An antibody Fv against a DUF2325 domain protein

An arginine in a surface loop marks this site on a DUF2325 domain-containing protein from Nitrosomonadaceae, with a helix and the chain's amino terminus close by. The binder is an antibody Fv with a heavy chain (HC) and a light chain (LC), each numbered sequentially. Every structure and binding outcome here comes from computation, and none has been measured.

Target sequence: MTALIVGGDYTQTLKRELLAYGLRRVEHWDGRQPRFAKRPIPNSARLVVILYDFVSHSVANALKQQANKNGVPLVFCRGSTHELRRKLESMELSRLPCHRLR

Starting design: VH: QVQLKESGPDLVQPSQTLSLTCTVSGFSVTDYEMHWVRQPPGKGLEWVGTLFIRGFKVYNSALKSRLSISRDTSKNQVFLKLSSLETEDTAMYYCTRGEIDDEEAVKSDYWGQGTSVTVSS VL: DIQMTQTTSSLSASLGDRVTFSCRASQDVQNDLNWYQQKPDGTVKLLIFYASKLQSGVPSRFSGSGSGTDYSLTIANLEQEDFATYFCQQNDDFPLTFGSGTKLEIK

Binder residues carry an HC or LC label, and unlabelled residues belong to the target. The loop arginine, R24, begins in a salt bridge with HC E33, flanked by HC V106 and LC F94. HC CDR2 covers A20 and Y21, HC CDR3 rests against L19, and the LC reaches M1, R25 and R46. The starting design is the best design so far until a variant improves on it.

The first variant combines HC V58A, HC E104R and LC D93Y, and computed binding stays about level. HC R104 lies against L19 as the glutamate did, suggesting that this contact tolerates either charge. LC Y93 keeps M1 but gives up the salt bridge to R46, and HC A58 loses a faint contact with P97. The substitutions are not kept.

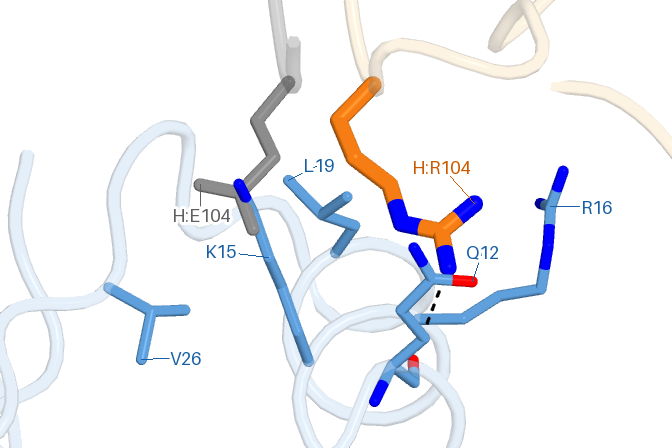
HC E104R near Q12, K15, R16 and L19, with the old side chain gray, the new one orange and target residues blue. Only one of the repeated predictions is pictured each time, with dashes for its possible hydrogen bonds; some don't hold up in repeat predictions, and the text doesn't count them.

With HC D102W and LC D32W, the design is predicted to bind worse. The aspartates only grazed the target, the first at R16 and the second at R24 and R25, and the variant has no reliable placement. Bulky indoles may fit poorly beside these arginines, though either could be responsible.

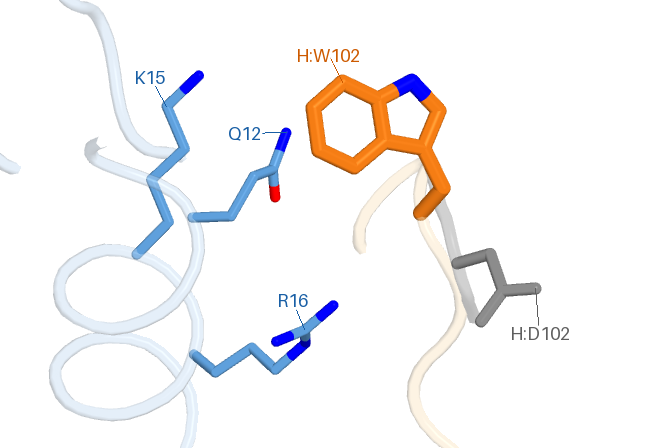
HC D102W beside Q12, K15 and R16.

HC E104M alone makes a poorer predicted binder. Methionine might seem a natural partner for L19, yet the binding arrangement becomes uncertain. Since arginine was tolerated in company with other substitutions, this position may prefer a long side chain with a polar tip.

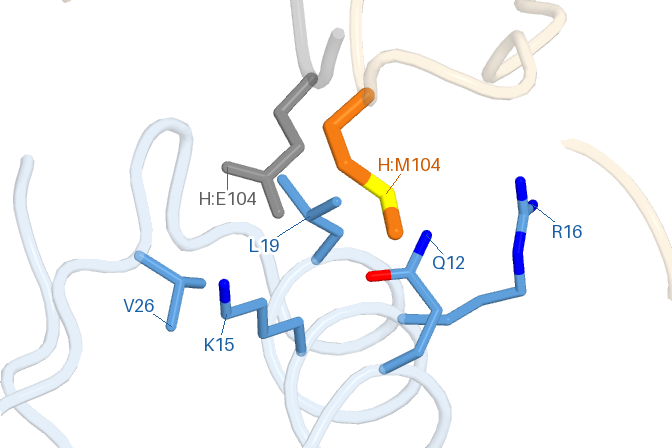
HC E104M with Q12, K15, R16 and L19.

Together, HC R54E, HC V58L and LC F94T are predicted to destabilize the complex. No dependable model emerges. HC R54 had paired with E17 and lain across A20 and Y21, so glutamate would face a like charge at E17, despite the nearby positive R85. Threonine also removes the LC F94 ring from M1 and R24, so the cause cannot be singled out.

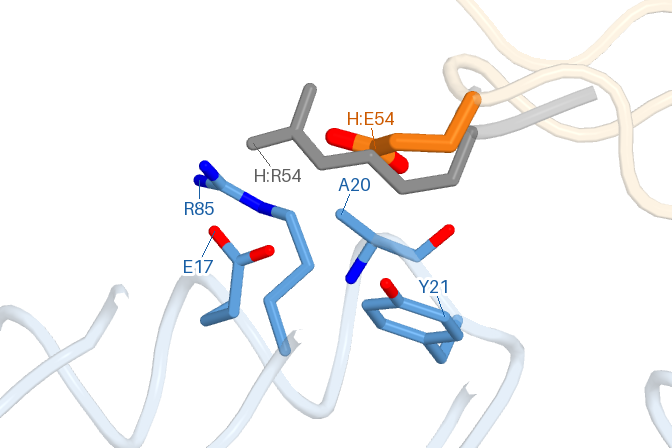
HC R54E, laid onto the earlier design's pose, with E17, A20, Y21 and R85.

Computed binding goes down with HC R54L and LC Q30N, and the Fv's position is again unclear. Leucine cannot form the E17 salt bridge, a plausible cost shared with the previous variant. Asparagine may also be too short for the hydrogen bond that LC Q30 made to R25.

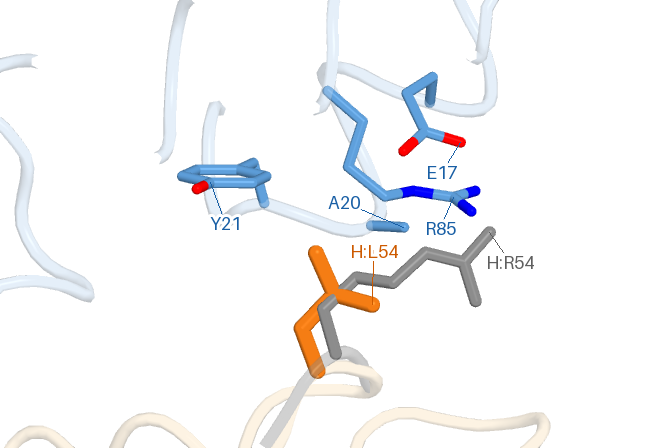
HC R54L among E17, A20, Y21 and R85.

LC N91D leaves predicted binding essentially unchanged. A glancing contact with R24 becomes a salt bridge, and HC F56 picks up L96, while LC D93 loses its packing against M1. An added ion pair need not bring a net gain, and the asparagine stays.

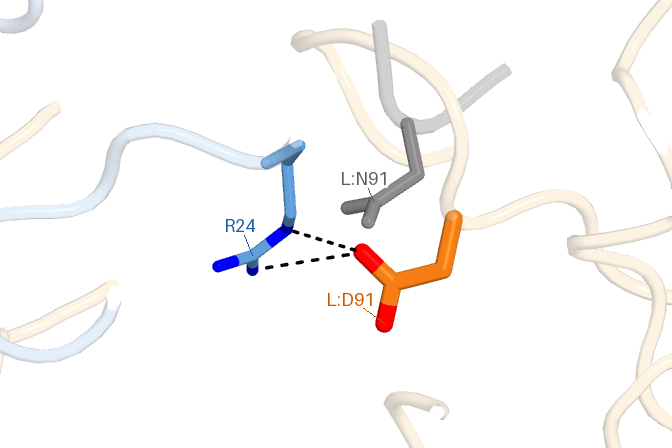
LC N91D next to R24.

The variant with HC I100V, LC N91Y and LC F94Y is predicted to bind worse, and its contacts cannot be read reliably. Valine shortens the side chain that met L19, while the tyrosines add bulk near R24. Lost packing and crowding are both possible explanations.

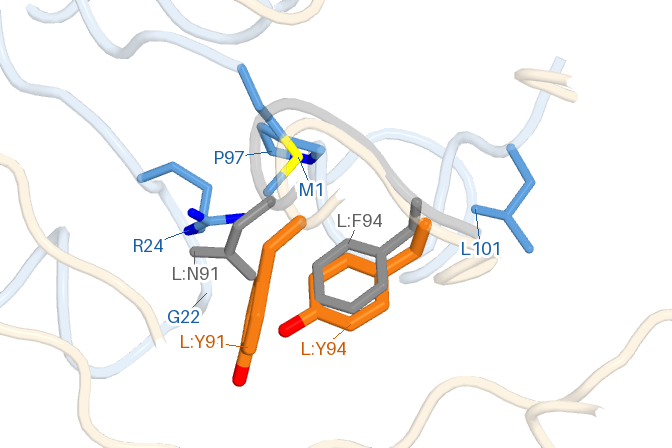
LC F94Y and LC N91Y around M1, G22 and R24.

On its own, LC N91S lowers computed binding and leaves the docking in doubt. The asparagine only brushed R24, so its contacts do not readily explain the loss. Asparagine and aspartate may share a size and polarity that suit this spot.

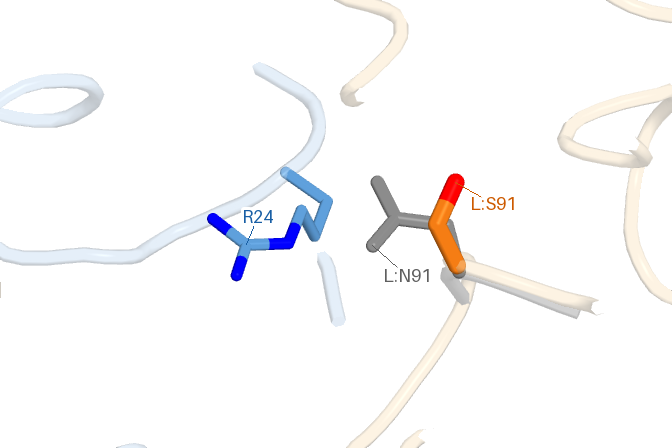
LC N91S facing R24.

HC K57V gives a poorer predicted binder. The lysine lay at the fringe, just reaching C98 and H99, and the variant has no settled position. Those slight contacts leave the result unexplained.

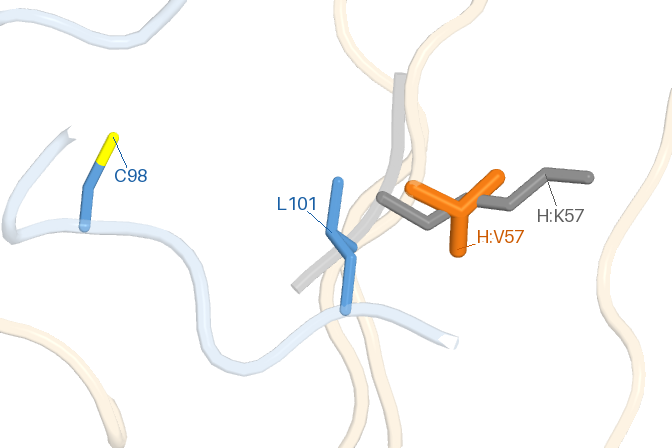
HC K57V near C98 and L101.

Pairing LC D32W with LC Y50W is predicted to destabilize the complex. LC Y50 had no consistent contact, LC D32 skimmed R24 and R25, and the new arrangement is uncertain. Both variants carrying LC W32 fare worse, which hints at limited room, although neither isolates it.

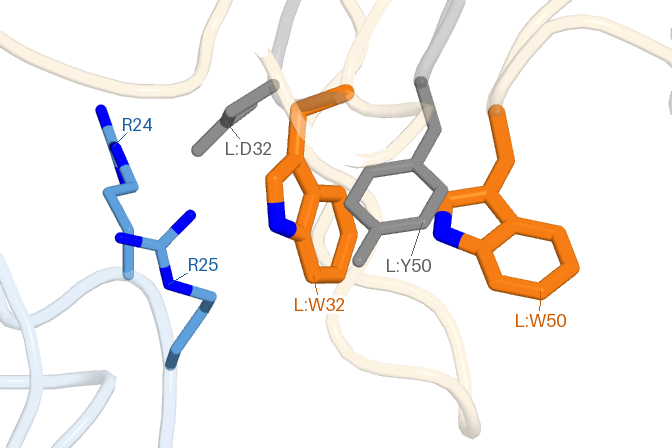
LC D32W and LC Y50W beside R24 and R25.

With HC E33D and HC V58E, computed binding falls and no trustworthy geometry results. Aspartate keeps the charge of HC E33 but is one carbon shorter, perhaps too short to reach R24. The new charge at HC 58, where valine grazed P97, could also contribute.

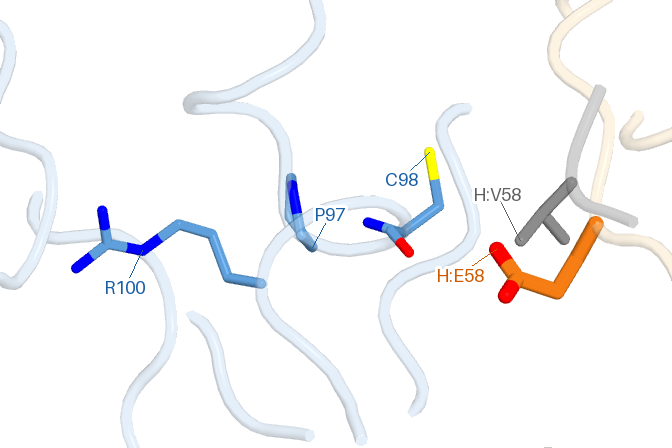
HC V58E near P97, C98 and R100.

The combination of HC V58T, HC D102E and LC Q30Y is predicted to bind better. LC Y30 lies against R25 without the glutamine's hydrogen bond, and an aromatic ring is a good general partner for arginine. HC T58 and HC E102 remain marginal, near C98 and R16, while LC N91 gains a backbone hydrogen bond with R24. No single substitution can take the credit, and all three carry forward as the best design so far.

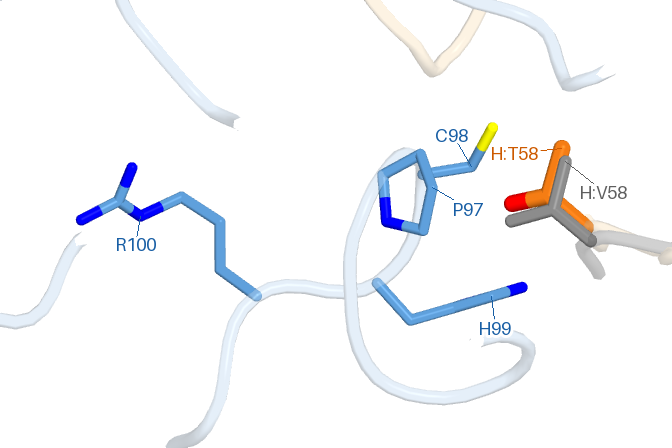
HC V58T with P97, C98, H99 and R100.

LC N91G with LC F94A sends computed binding down. Glycine gives up the asparagine's hydrogen bonds and packing with R24, and alanine leaves M1 and R24 for faint contacts with H99 and R100. The Fv shifts on the target, probably because it has lost support around R24.

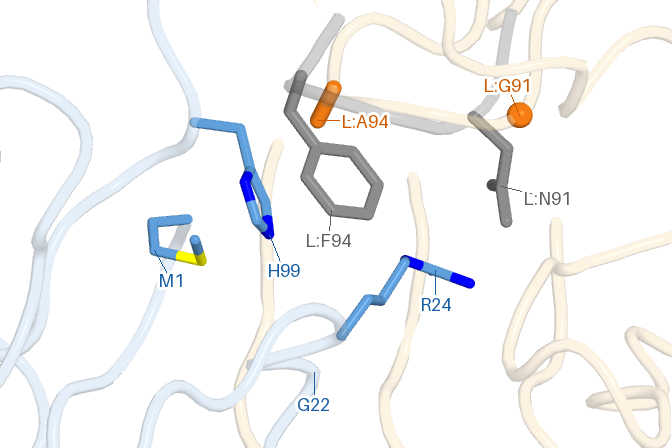
LC F94A and LC N91G with M1, G22, R24 and H99.

For HC K57R with LC F94Q, predicted binding holds roughly steady. HC R57 loses the lysine's slight contact with H99. LC Q94 keeps M1 but not R24, and LC N91 also stops packing against R24. A new hydrogen bond from LC D93 to the M1 backbone may compensate. Neither substitution is kept.

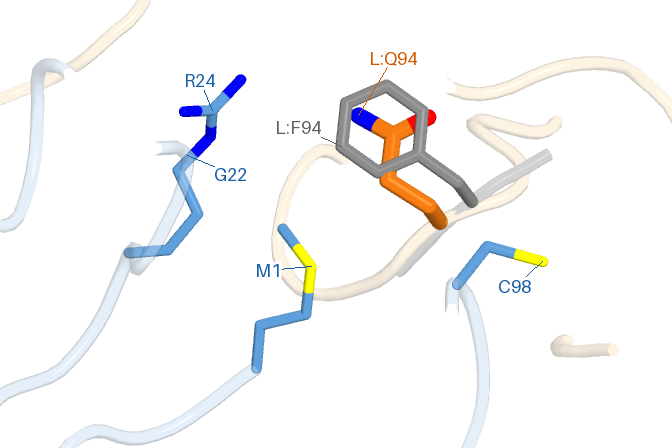
LC F94Q near M1, G22 and R24.

HC I100L and LC D32L together make a better predicted binder. Where aspartate just reached R24, LC L32 rests against both R24 and R25, plausibly using their hydrocarbon stems. HC L100 keeps L19 but loses the isoleucine's contacts with R16. LC N91 loses its packing and backbone hydrogen bond with R24, and LC F94 leaves M1. The gain cannot be assigned to either leucine, and both enter the best design so far.

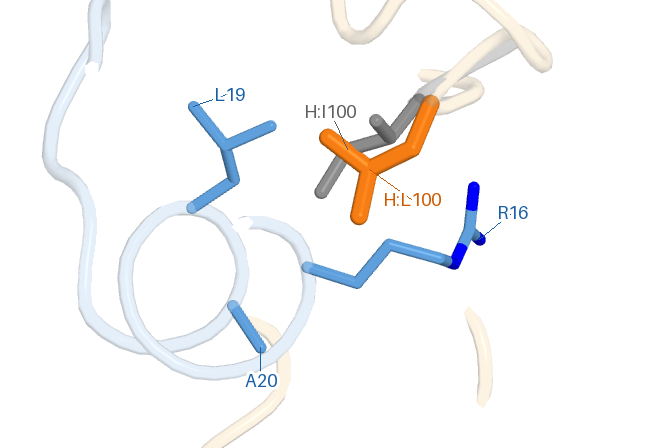
HC I100L beside R16, L19 and A20.

HC F52A is predicted to stabilize the complex. The phenylalanine sat against G22 and P97, whereas alanine meets Y21. HC I53 gains a backbone-to-backbone hydrogen bond with A20, HC L100 reaches R16, and LC D93 bonds to the M1 backbone, although HC V106 and LC L32 leave R24. Removing the ring seems to let HC CDR2 settle closer to the helix. This variant becomes the best design so far.

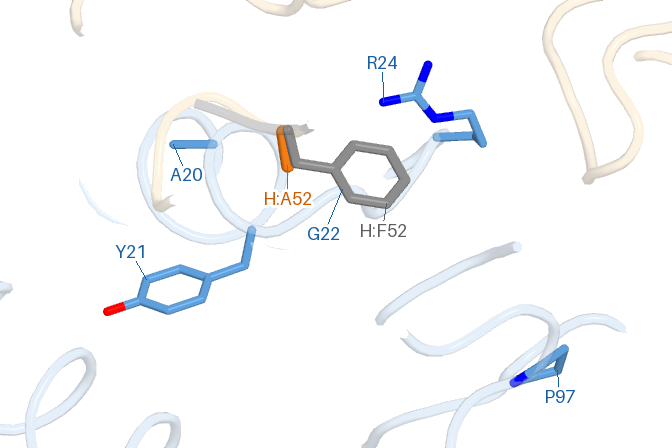
HC F52A among A20, Y21, G22, R24 and P97.

Computed binding drops with HC A105V and LC P95L. Neither position touches the target steadily, before or after. However, LC F94 moves from R24 to G22 and L23, and the hydrogen bonds from LC N91 to R24 and LC D93 to M1 disappear. Losing the proline may reshape LC CDR3, though this is not isolated.

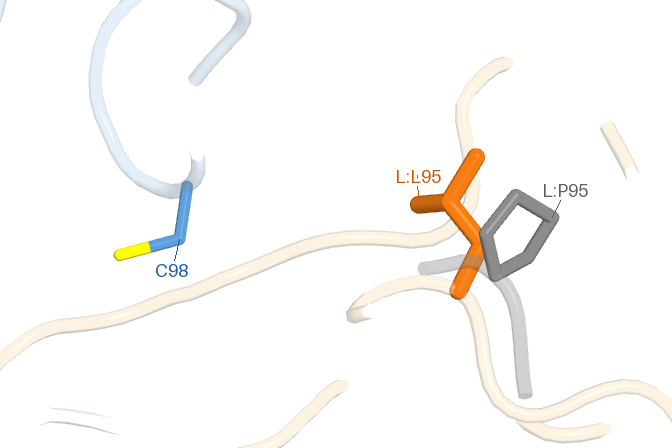
LC P95L near C98.

The variant with HC F56V and LC F94A is predicted to bind worse. HC V56 keeps Y21 and L93 but trades R100 for P97, while LC A94 keeps only M1. LC L32 regains R24, but LC N91 loses its hydrogen bond there. Smaller side chains probably cover these surfaces less well, and either could account for the loss.

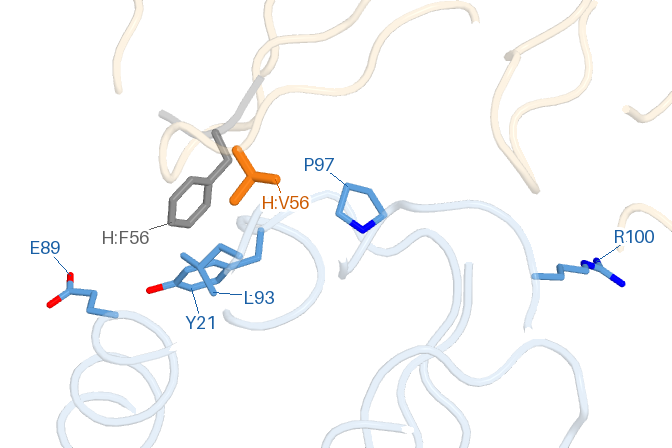
HC F56V with Y21, L93, P97 and R100.

The best design overall is the HC F52A variant, which also carries HC V58T, HC I100L, HC D102E, LC Q30Y and LC D32L. It is predicted to bind far better than the start, with moderate confidence in the modelled interface.

Final design: VH: QVQLKESGPDLVQPSQTLSLTCTVSGFSVTDYEMHWVRQPPGKGLEWVGTLAIRGFKTYNSALKSRLSISRDTSKNQVFLKLSSLETEDTAMYYCTRGELDEEEAVKSDYWGQGTSVTVSS VL: DIQMTQTTSSLSASLGDRVTFSCRASQDVYNLLNWYQQKPDGTVKLLIFYASKLQSGVPSRFSGSGSGTDYSLTIANLEQEDFATYFCQQNDDFPLTFGSGTKLEIK

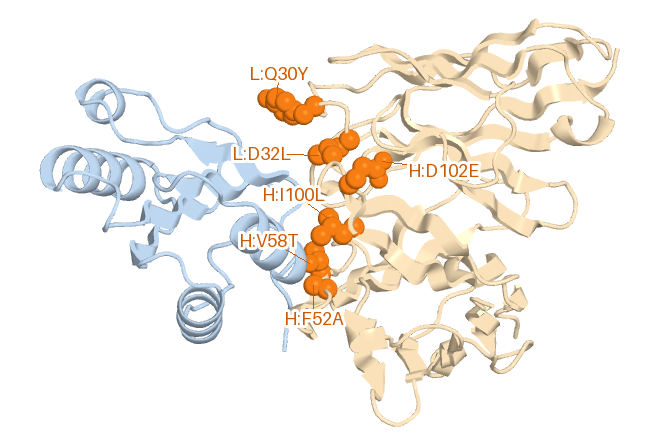
The whole final complex, with the target pale blue, the binder pale orange and side chains that differ from the start as orange spheres.

The predictions favor surrounding R24 with a glutamate at HC 33, asparagine or aspartate at LC 91, and phenylalanine at LC 94, where glutamine was tolerated in one combination. At R25 they favor tyrosine at LC 30 and leucine at LC 32 beside the LC D92 salt bridge, with LC D92 and LC D93 also holding the M1 backbone. Along the helix, the favored design has a small residue at HC 52, arginine at HC 54 for E17, an aromatic ring at HC 56 for Y21, leucine at HC 100 for L19, and a long, polar-tipped side chain at HC 104.

The clearest things to avoid, each tested alone, are HC E104M, HC K57V, LC N91S and a return to phenylalanine at HC 52. From combined substitutions, the predictions argue more tentatively against tryptophan at LC 32, alanine at LC 94, shortening HC E33, and replacing HC R54 or LC P95.